The target is a DUF3775 domain-containing protein from Hyphomicrobiales.

Target sequence: MLQDHDDDPVREELGSLISELSVDEQIDLVALTWLGRDDGRAADWDDVREQATYAHNRHTADYLCGNPLLDDHLEAGLDAIGLSCSG

Starting antibody, heavy and light variable domains: VH: QVQLKESGPGILQPSQTLSLTCSFSGFSFSEDRLGLSWIRQPSGKGLEWLAHINLAGGADYNPSLKSRLKISKDTSNNQVFLKITSVDTADTATYYCVQMFTSYWGQGTSVTVSS VL: DIVLTQSPGSLAVSLGQRATISCRASESLILSGYELLHWYQQKPGQPPKLLIYRASKRASGIPDRFSGSGSRTDFTLTINPVEADDVATYYCQQLRGDSVTFGAGTKLEIK

Structure prediction before any mutation:
Amino acid sequence: MLQDHDDDPVREELGSLISELSVDEQIDLVALTWLGRDDGRAADWDDVREQATYAHNRHTADYLCGNPLLDDHLEAGLDAIGLSCSG
Amino acid sequence: QVQLKESGPGILQPSQTLSLTCSFSGFSFSEDRLGLSWIRQPSGKGLEWLAHINLAGGADYNPSLKSRLKISKDTSNNQVFLKITSVDTADTATYYCVQMFTSYWGQGTSVTVSS
Amino acid sequence: DIVLTQSPGSLAVSLGQRATISCRASESLILSGYELLHWYQQKPGQPPKLLIYRASKRASGIPDRFSGSGSRTDFTLTINPVEADDVATYYCQQLRGDSVTFGAGTKLEIK
Repeated sequence: MLQDHDDDPVREELGSLISELSVDEQIDLVALTWLGRDDGRAADWDDVREQATYAHNRHTADYLCGNPLLDDHLEAGLDAIGLSCSG
Repeated sequence: QVQLKESGPGILQPSQTLSLTCSFSGFSFSEDRLGLSWIRQPSGKGLEWLAHINLAGGADYNPSLKSRLKISKDTSNNQVFLKITSVDTADTATYYCVQMFTSYWGQGTSVTVSS
Repeated sequence: DIVLTQSPGSLAVSLGQRATISCRASESLILSGYELLHWYQQKPGQPPKLLIYRASKRASGIPDRFSGSGSRTDFTLTINPVEADDVATYYCQQLRGDSVTFGAGTKLEIK
């Protein structure tokens, strides 16, 4: 099984960016990731965000960076709540 | 339905390592948003959180006990483990496996450290 | 660690009366707009049972004579009217910090 090295510069940069976000922004990212991963709908947003609030801890940036499908999950989550990343 | 079942040694001696297993069903750890915790309660006393492990394998520990605790997972077999090293009679308690947000608790497993 | 101070430690209440249990936190339990405080009931020989989550919301199957109120650092569990089945120990729990902590408990008895 292949694993990323600790010195991966892209992963390290992403982790730094996420860690500099506010707590609310980190919770929103986790909630969007879960919404997209689990094929949630806009009606699920309040429940999923509440769960992400309970799950928030000092490991959030590492959790997000360890997800190789992070960008796909975030895009799907944004689409589910009626937002779009790009044109 | 979420179900949690603890198992452990029942009785052990001071200085040994306590090993606990939580077997769970009703969710997969890879889909779990909240992870699992271990909480203990000495007879007639209050509740004490010990450790938590989440989906990514991140662990948090009660800071007063952190040097003696190790939480780990086996997602293939739907199990979470807790080890407590160098046990003493103060570690005698009922140990619970808990899914905190949904508040599903196992029935608990009794552990006695006899001197 | 966030310290939770429960009062009283024990409480004797007549059937049909109101019981009030306090939980005070050493710092705010608000995270991202949520009051991260739960109340549990525990009867001897059983694991704790969730009564109230997010300070004021009743868990499934919990009768409306149990209610929670408060915000930030000061929280109250109210049982009104008290029934015989309510003899138990009650705990508050916070989920705001990286560490989970509980209050010391309040024993409720019928006098």

The structures and the verdicts of stronger or weaker binding given here are all computed, and none has been measured at the bench.

Trial 1 combines heavy p.Gly58Lys with light p.Asp98Asn; residues are counted straight along each chain. In the template, heavy Gly58 sits in CDR-H2 and grazes target His59, while light Asp98, in CDR-L3, lies lightly against target Asn57 and Arg58. With both mutations in place, the modelled interaction gets far weaker, and the template is kept. The model no longer settles on a reliable placement for the antibody, so no new contacts can be read. One likely factor is that asparagine lacks the negative charge that aspartate holds near the positive Arg58, though the lysine may matter as much.

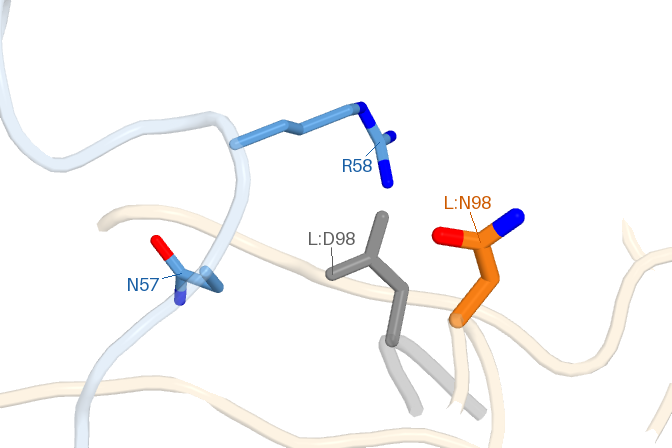
Close-up of light p.Asp98Asn laid onto the template's pose, with the old side chain in gray, the new one in orange and target residues Asn57 and Arg58 in blue. The close-ups each come from a single predicted structure, whose polar contacts are dashed; the text counts only contacts that most of the models share.

In trial 2 the mutations are heavy p.Ala56Val and light p.Tyr34Asp. Heavy Ala56, in CDR-H2, rests against target Tyr63. Light Tyr34, in CDR-L1, lies along target Glu50 and Thr53. The modelled interaction gets weaker, so neither mutation is carried forward. Heavy Val56 actually touches more of the target, reaching Trp34, Ala55, Thr60 and Tyr63, but light Asp34 keeps only a slight contact with Thr53, and the backbone hydrogen bond from heavy Ala59 to target His59 disappears. Aspartate is smaller than tyrosine and shares the negative charge of Glu50, which probably makes it a poor replacement there.

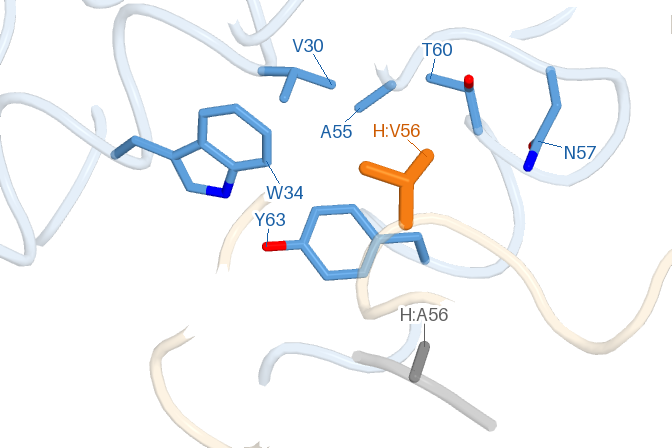
Close-up of heavy p.Ala56Val, with the old binder laid onto the new pose, near target residues Trp34, Ala55, Thr60 and Tyr63.

Trial 3 pairs heavy p.Asn54Arg with light p.Ser32Leu. Heavy Asn54, another CDR-H2 residue, only brushes target Asn57. Light Ser32, in CDR-L1, hydrogen-bonds to target Asp24 and Arg49. The result is a far weaker modelled interaction, and the template stands. Again the antibody has no dependable position on the target, so the new side chains cannot be assigned contacts. Leucine's side chain cannot form hydrogen bonds, which may cost the light chain its polar link to Asp24 and Arg49; the share due to heavy Arg54 is unknown.

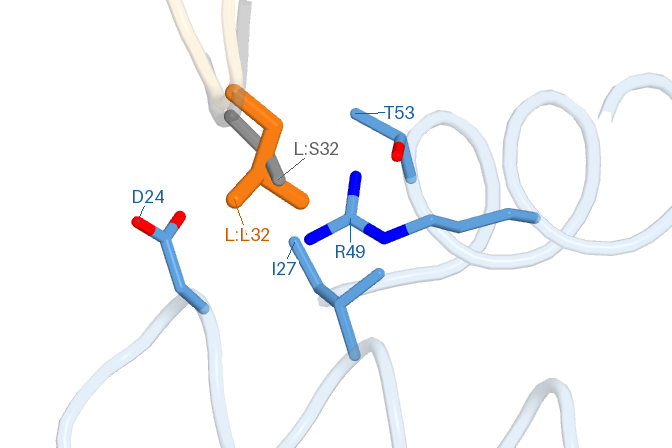
Close-up of light p.Ser32Leu laid onto the template's pose, near target residues Asp24, Ile27, Arg49 and Thr53.

Light p.Ser32Leu returns in trial 4, now alongside heavy p.Leu34Asp and light p.Leu36His. Heavy Leu34, in CDR-H1, lightly meets target Gln51 and Tyr54. Light Ser32 has the hydrogen bonds already described, and light Leu36, also in CDR-L1, sits against target Tyr54. Far weaker is the prediction for the modelled interaction here too, and nothing is adopted. No trustworthy pose emerges. All three mutations alter polarity, and heavy Asp34 in particular would put a charge where a greasy side chain meets the target, a plausible but unisolated cause.

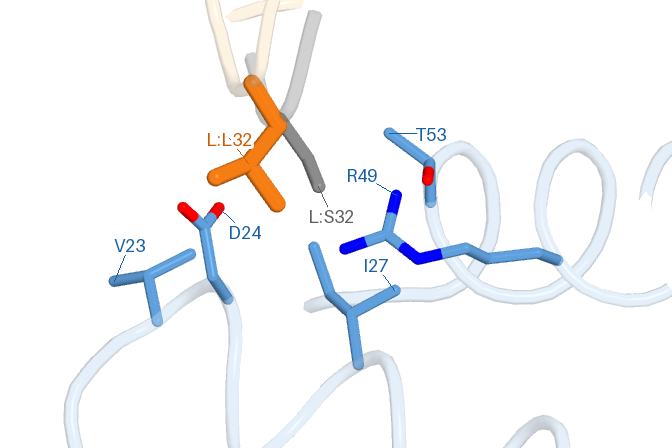
Close-up of light p.Ser32Leu laid onto the template's pose, near target residues Val23, Asp24, Ile27, Arg49 and Thr53.

Trial 5 brings together heavy p.Asn54Gly, heavy p.Asp60Glu and light p.Ser32Asp. Heavy Asn54 brushes Asn57 of the target; heavy Asp60, in CDR-H2, forms a salt bridge with target Arg58 and a hydrogen bond to His59; light Ser32 hydrogen-bonds to Asp24 and Arg49. The modelled interaction holds about level, and the template is retained. Heavy Gly54 still brushes Asn57, and heavy Glu60 keeps the salt bridge to Arg58. Light Asp32 gains a salt bridge with Arg49 but comes close to the like charges of Asp24 and Asp28. That mixture of attraction and repulsion may explain why the extra contacts bring no net gain.

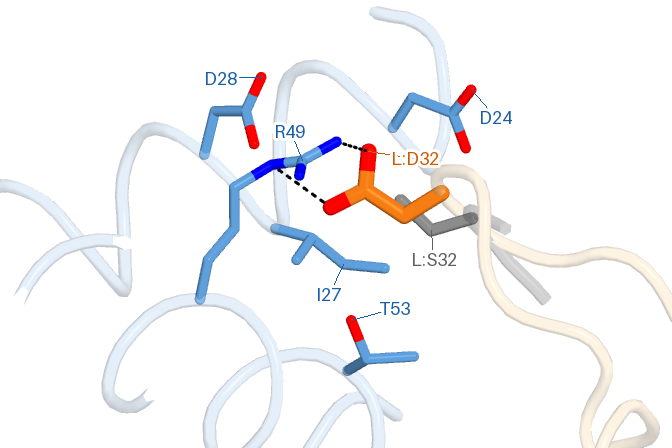
Close-up of light p.Ser32Asp near target residues Asp24, Ile27, Asp28, Arg49 and Thr53.

Three heavy-chain mutations make up trial 6: p.Ser30Asp, p.Leu34Gly and p.Gly58Asp. Ser30 and Leu34 belong to CDR-H1, where the first grazes target Arg37 and the second Gln51 and Tyr54. Gly58 grazes His59. Together they leave the modelled interaction weaker, and the template is unchanged. Heavy Asp30 and Gly34 have no lasting contact with the target. Heavy Asp58 does press against His59, yet heavy Ala59 loses its backbone hydrogen bond to that same residue. Glycine has no side chain to replace leucine's nonpolar surface, so position 34 may contribute to the loss.

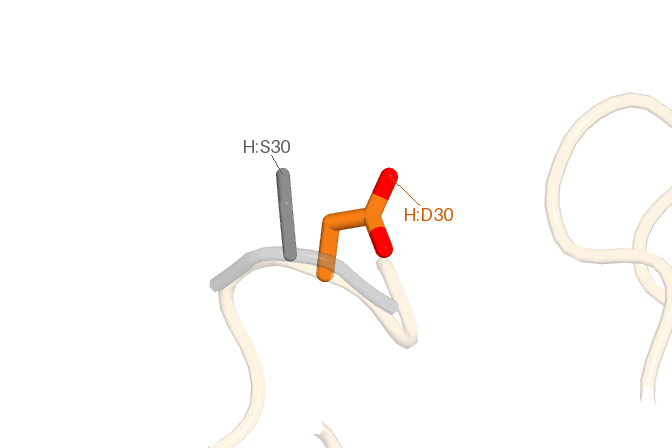
Close-up of heavy p.Ser30Asp, where no target residue is close enough to be drawn.

Trial 7 joins heavy p.Gly58Arg to heavy p.Phe101Tyr. Gly58 has its slight contact with target His59, and Phe101, in CDR-H3, lies against target Tyr54. This time the modelled interaction gets far weaker, leaving the template as before. The prediction gives no firm placement of the antibody, so the contacts of heavy Arg58 and Tyr101 remain unknown. Phenylalanine to tyrosine is a modest change, whereas arginine adds much bulk where glycine has none; crowding at position 58 is therefore a reasonable suspicion, but no more.

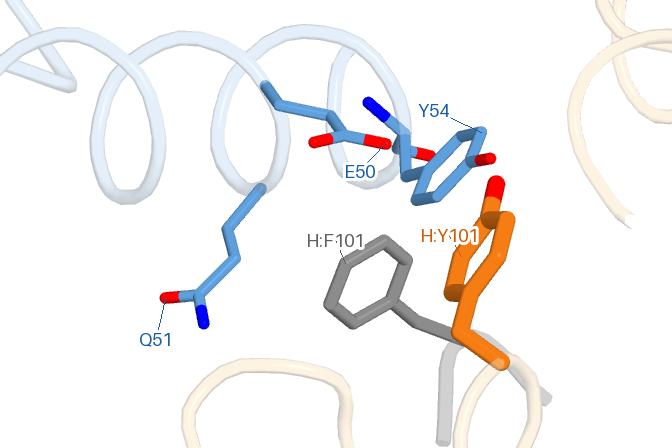
Close-up of heavy p.Phe101Tyr laid onto the template's pose, near target residues Glu50, Gln51 and Tyr54.

Trial 8 carries heavy p.Arg33Thr and light p.Leu31Ser. Heavy Arg33, in CDR-H1, has one of the richest sets of contacts: it lies on target Trp34 and Val48, forms a salt bridge with Asp38 and hydrogen-bonds to Gln51, despite the nearby like charge of Arg37. Light Leu31, in CDR-L1, covers target Thr53 and His56. Both changes are dropped, as the modelled interaction becomes far weaker and the pose is no longer reliable. Threonine is short and uncharged, so it cannot replace the salt bridge to Asp38. Light Ser31 also gives up nonpolar surface, and the two effects are not separated.

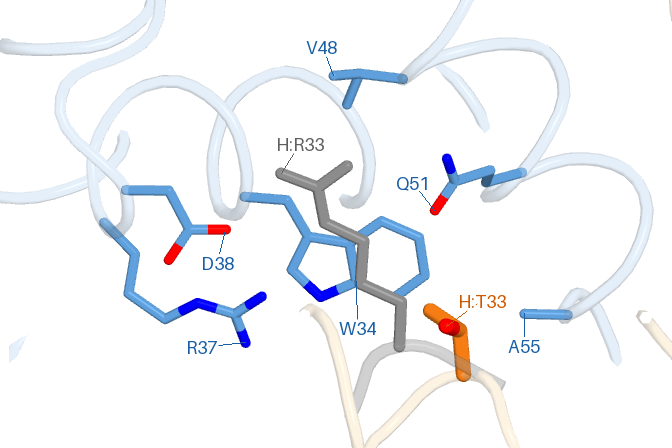
Close-up of heavy p.Arg33Thr near target residues Trp34, Arg37, Asp38, Val48, Gln51 and Ala55.

Only the light chain changes in trial 9, through p.Leu31Phe, p.Tyr34Ala and p.Leu36Tyr, all in CDR-L1. In the template, Leu31 covers target Thr53 and His56, Tyr34 lies on Glu50 and Thr53, and Leu36 rests on Tyr54. The modelled interaction is far weaker with the trio, and the template goes forward intact. No confident arrangement of the two proteins is found. Alanine removes the whole aromatic ring at position 34, which could leave Glu50 and Thr53 poorly covered, but the larger rings at 31 and 36 may also disturb the loop.

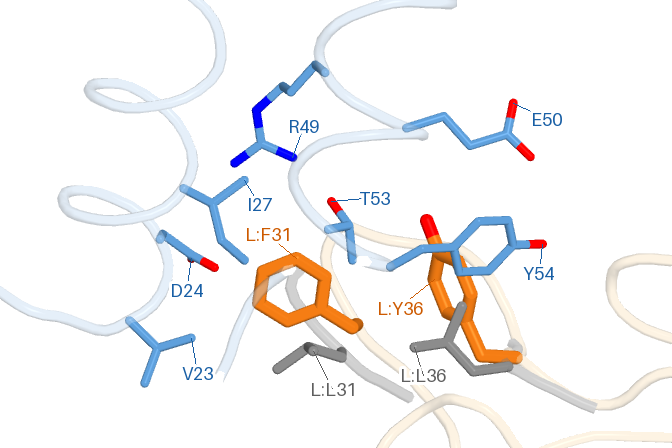
Close-up of light p.Leu31Phe and p.Leu36Tyr laid onto the template's pose, near target residues Val23, Asp24, Ile27, Arg49, Glu50, Thr53 and Tyr54.

In trial 10 the mutations are heavy p.Gly35Val, in CDR-H1, and heavy p.Gly57Ile, in CDR-H2. Neither glycine has a steady contact with the target. Here the modelled interaction gets stronger, and both mutations enter the template. Heavy Val35 now meets target Ala55, and heavy Ile57 covers His59 and Tyr63. Nearby, heavy Asp32 gains a hydrogen bond to Trp34, and heavy Gly58 gains a backbone hydrogen bond to Asn57, while heavy Ala56 gives up its contact with Tyr63. The likely benefit is nonpolar surface where there was none, though the pair cannot be divided.

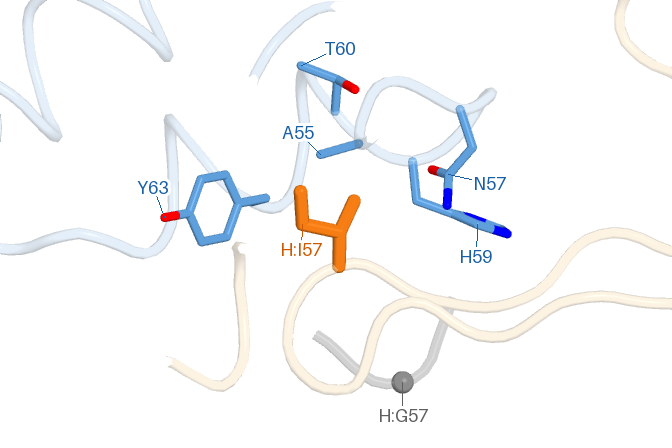
Close-up of heavy p.Gly57Ile, with the old binder laid onto the new pose, near target residues Ala55, Asn57, His59, Thr60 and Tyr63.

Trial 11 sets light p.Ser32Arg beside light p.Tyr34Glu. In the updated template, Ser32 hydrogen-bonds to target Asp24 and Arg49, and Tyr34 hydrogen-bonds to Arg49 and the backbone of Asp46 while lying on Glu50 and Thr53. The modelled interaction gets weaker, and both mutations are set aside. Light Arg32 forms a new salt bridge with Asp28 but sits near the like charge of Arg49. Light Glu34 loses the tyrosine's contacts and faces Asp46, another acid. Like charges at both positions offer a plausible reason.

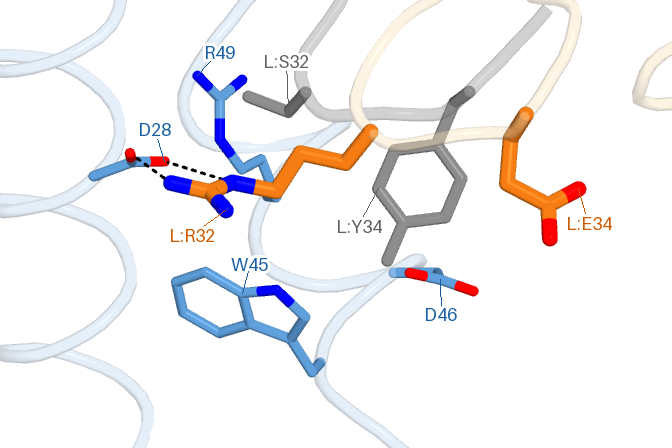
Close-up of light p.Ser32Arg and p.Tyr34Glu, with the old binder laid onto the new pose, near target residues Asp28, Trp45, Asp46 and Arg49.

Trial 12 changes the heavy chain at three places: p.Arg33Tyr, p.Ile57Gln and p.Ala59Tyr. Arg33 still holds Asp38 by a salt bridge and Gln51 by a hydrogen bond, Ile57 covers His59 and Tyr63, and Ala59 makes a backbone hydrogen bond to His59. Weaker again is the modelled interaction, so the template does not move. Heavy Tyr33 lies on Trp34 and Gln51, heavy Gln57 hydrogen-bonds to Thr60 and keeps Tyr63, and heavy Tyr59 preserves the backbone bond. What is clearly missing is the charge pairing with Asp38, which tyrosine cannot supply; this is a probable cause rather than a proven one.

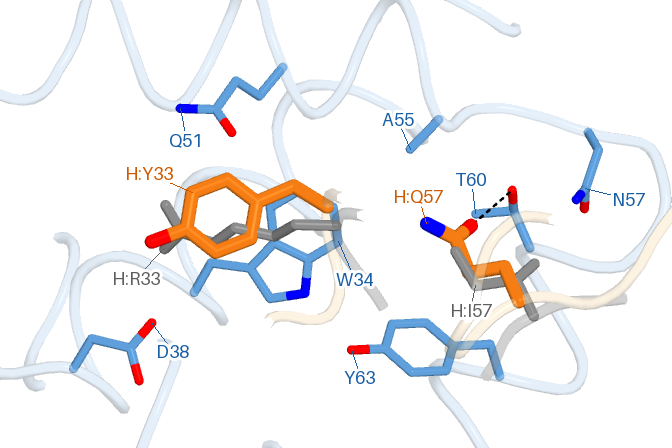
Close-up of heavy p.Ile57Gln and p.Arg33Tyr near target residues Trp34, Asp38, Gln51, Ala55, Asn57, Thr60 and Tyr63.

Trial 13 puts heavy p.Ile57Tyr together with light p.Tyr34His. Heavy Ile57 covers target His59 and Tyr63; light Tyr34 contacts Arg49, Glu50 and Thr53 and hydrogen-bonds to the backbone of Asp46. The modelled interaction gets weaker, and the template keeps its isoleucine and tyrosine. Heavy Tyr57 in fact adds contacts with Ala55 and Asn57, including a hydrogen bond to the backbone of Ala55. Light His34, by contrast, has no steady hold on the target. The smaller histidine's lost contacts may outweigh what heavy Tyr57 gains.

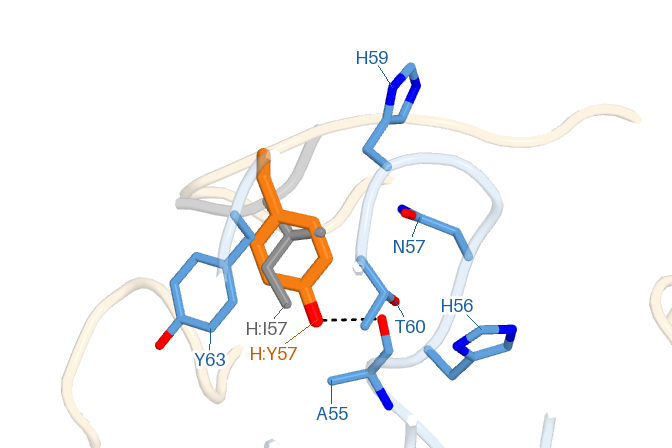
Close-up of heavy p.Ile57Tyr near target residues Ala55, His56, Asn57, His59, Thr60 and Tyr63.

Two acids are lengthened in trial 14, by heavy p.Asp60Glu and light p.Asp98Glu. Heavy Asp60 has a salt bridge with target Arg58, which light Asp98 only lightly touches. No real shift follows: the modelled interaction is about as strong as before, and the template is not altered. Heavy Glu60 keeps its salt bridge and adds a hydrogen bond to the backbone of Arg58, while light Glu98 forms a salt bridge of its own. Since the negative charge is conserved at both positions, a similar result is unsurprising, even with the added contacts.

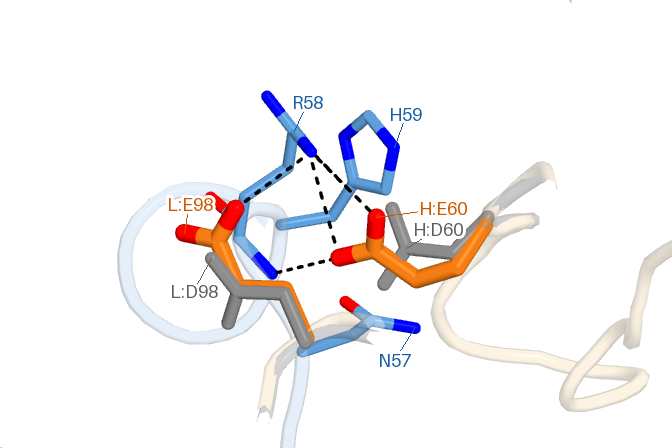
Close-up of heavy p.Asp60Glu and light p.Asp98Glu near target residues Asn57, Arg58 and His59.

Trial 15 includes heavy p.Met100Gln, heavy p.Phe101Thr and light p.Leu95Ile. Heavy Met100, in CDR-H3, has no steady contact; its neighbour Phe101 lies on target Gln51 and Tyr54; light Leu95, in CDR-L3, barely reaches Tyr54. The modelled interaction gets stronger, and all three mutations join the template. Heavy Gln100 still has no steady contact, and heavy Thr101 keeps Tyr54 but releases Gln51. Light Ile95 now sits firmly on Tyr54. That nonpolar contact may help, but the contacts alone don't show which mutation matters.

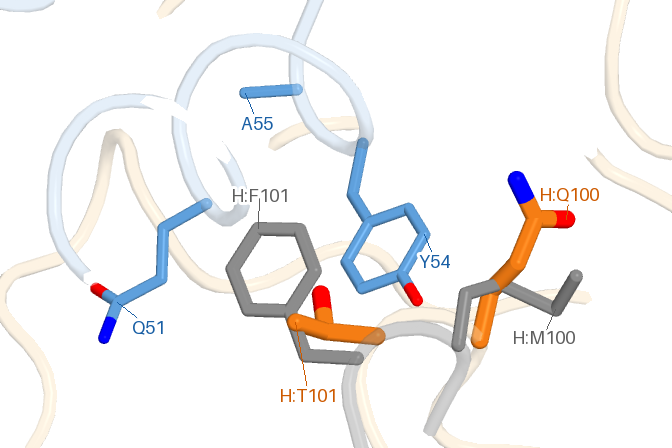
Close-up of heavy p.Phe101Thr and p.Met100Gln near target residues Gln51, Tyr54 and Ala55.

Trial 16 consists of heavy p.Asn54Pro and light p.Val100Leu. Heavy Asn54 skims target Ala55 and Asn57, and light Val100, in CDR-L3, has no steady contact. With these two the modelled interaction gets stronger once more, and both are carried forward. Heavy Pro54 settles against Ala55, as does heavy Val35, and heavy Phe29 gains Gln51. In exchange, heavy Asp32 loses its contacts with Trp34 and a hydrogen bond to Tyr63. Light Leu100 still touches nothing steadily. Proline's compact nonpolar surface suits Ala55, which is a likely part of the gain.

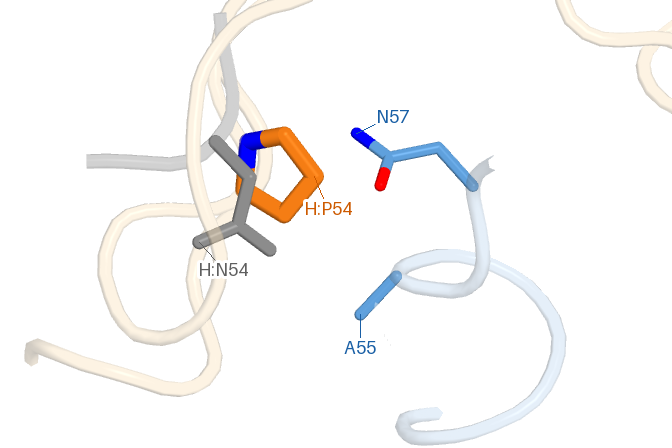
Close-up of heavy p.Asn54Pro near target residues Ala55 and Asn57.

Trial 17 tests heavy p.Val35Phe with heavy p.Pro54Tyr. Both template residues rest on target Ala55. The modelled interaction gets far weaker, and the template is left alone. Heavy Phe35 moves to target Tyr54, while heavy Tyr54 stays on Ala55 and hydrogen-bonds to the backbone of target Tyr54. Around them, heavy His52 and Gly58 lose their hydrogen bonds to Asn57, and heavy Ile57 loses Ala55. The two larger aromatic side chains probably crowd this small patch and displace their neighbours.

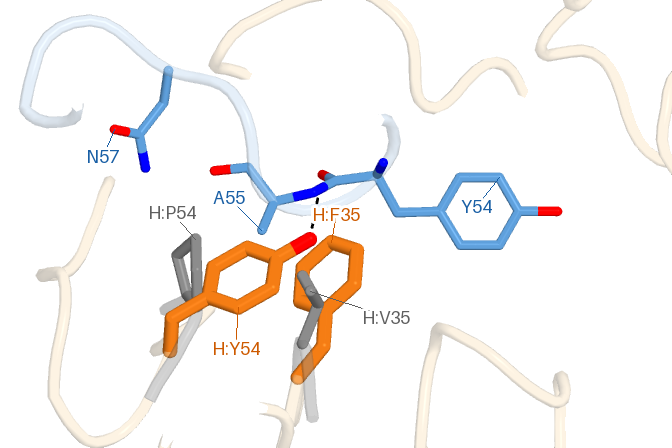
Close-up of heavy p.Pro54Tyr and p.Val35Phe near target residues Tyr54, Ala55 and Asn57.

The best design is therefore the template formed in trial 16. It carries heavy p.Gly35Val, p.Asn54Pro, p.Gly57Ile, p.Met100Gln and p.Phe101Thr with light p.Leu95Ile and p.Val100Leu, and its modelled interaction is far stronger than that of the starting antibody.

Final antibody, heavy and light variable domains: VH: QVQLKESGPGILQPSQTLSLTCSFSGFSFSEDRLVLSWIRQPSGKGLEWLAHIPLAIGADYNPSLKSRLKISKDTSNNQVFLKITSVDTADTATYYCVQQTTSYWGQGTSVTVSS VL: DIVLTQSPGSLAVSLGQRATISCRASESLILSGYELLHWYQQKPGQPPKLLIYRASKRASGIPDRFSGSGSRTDFTLTINPVEADDVATYYCQQIRGDSLTFGAGTKLEIK

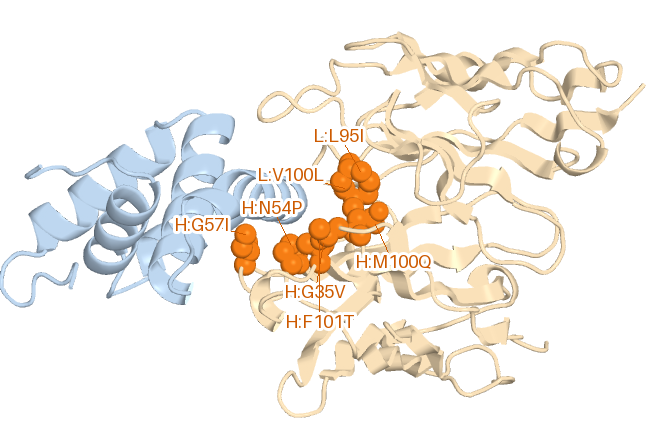
The whole final complex, with the target in pale blue, the binder in pale orange and the side chains that differ from the start as orange spheres.

For this target, the predictions favor a heavy chain with a long positive side chain at position 33, where arginine pairs with target Asp38 and lies on Trp34; threonine and tyrosine both appear only in weaker combinations. Around target Ala55, His59 and Tyr63, they favor compact nonpolar side chains: valine at heavy 35, proline at 54 and isoleucine at 57. Phenylalanine at 35 and tyrosine at 54 fail together, so bulk is best avoided there. Heavy 58 is best left as glycine, since lysine, arginine and aspartate all occur in weaker sets. An acid suits heavy 60, facing target Arg58, and aspartate and glutamate seem interchangeable.

On the light chain, tyrosine is the favored residue at 34, beside target Glu50 and Thr53; aspartate, alanine, glutamate and histidine all accompany losses. Serine serves well at 32, near Asp24 and Arg49, where aspartate is tolerated but leucine and arginine come with weaker results. An acid at 98 fits Arg58, and isoleucine at 95 fits Tyr54. Most of these mutations are made in company, so the advice for any single position remains provisional.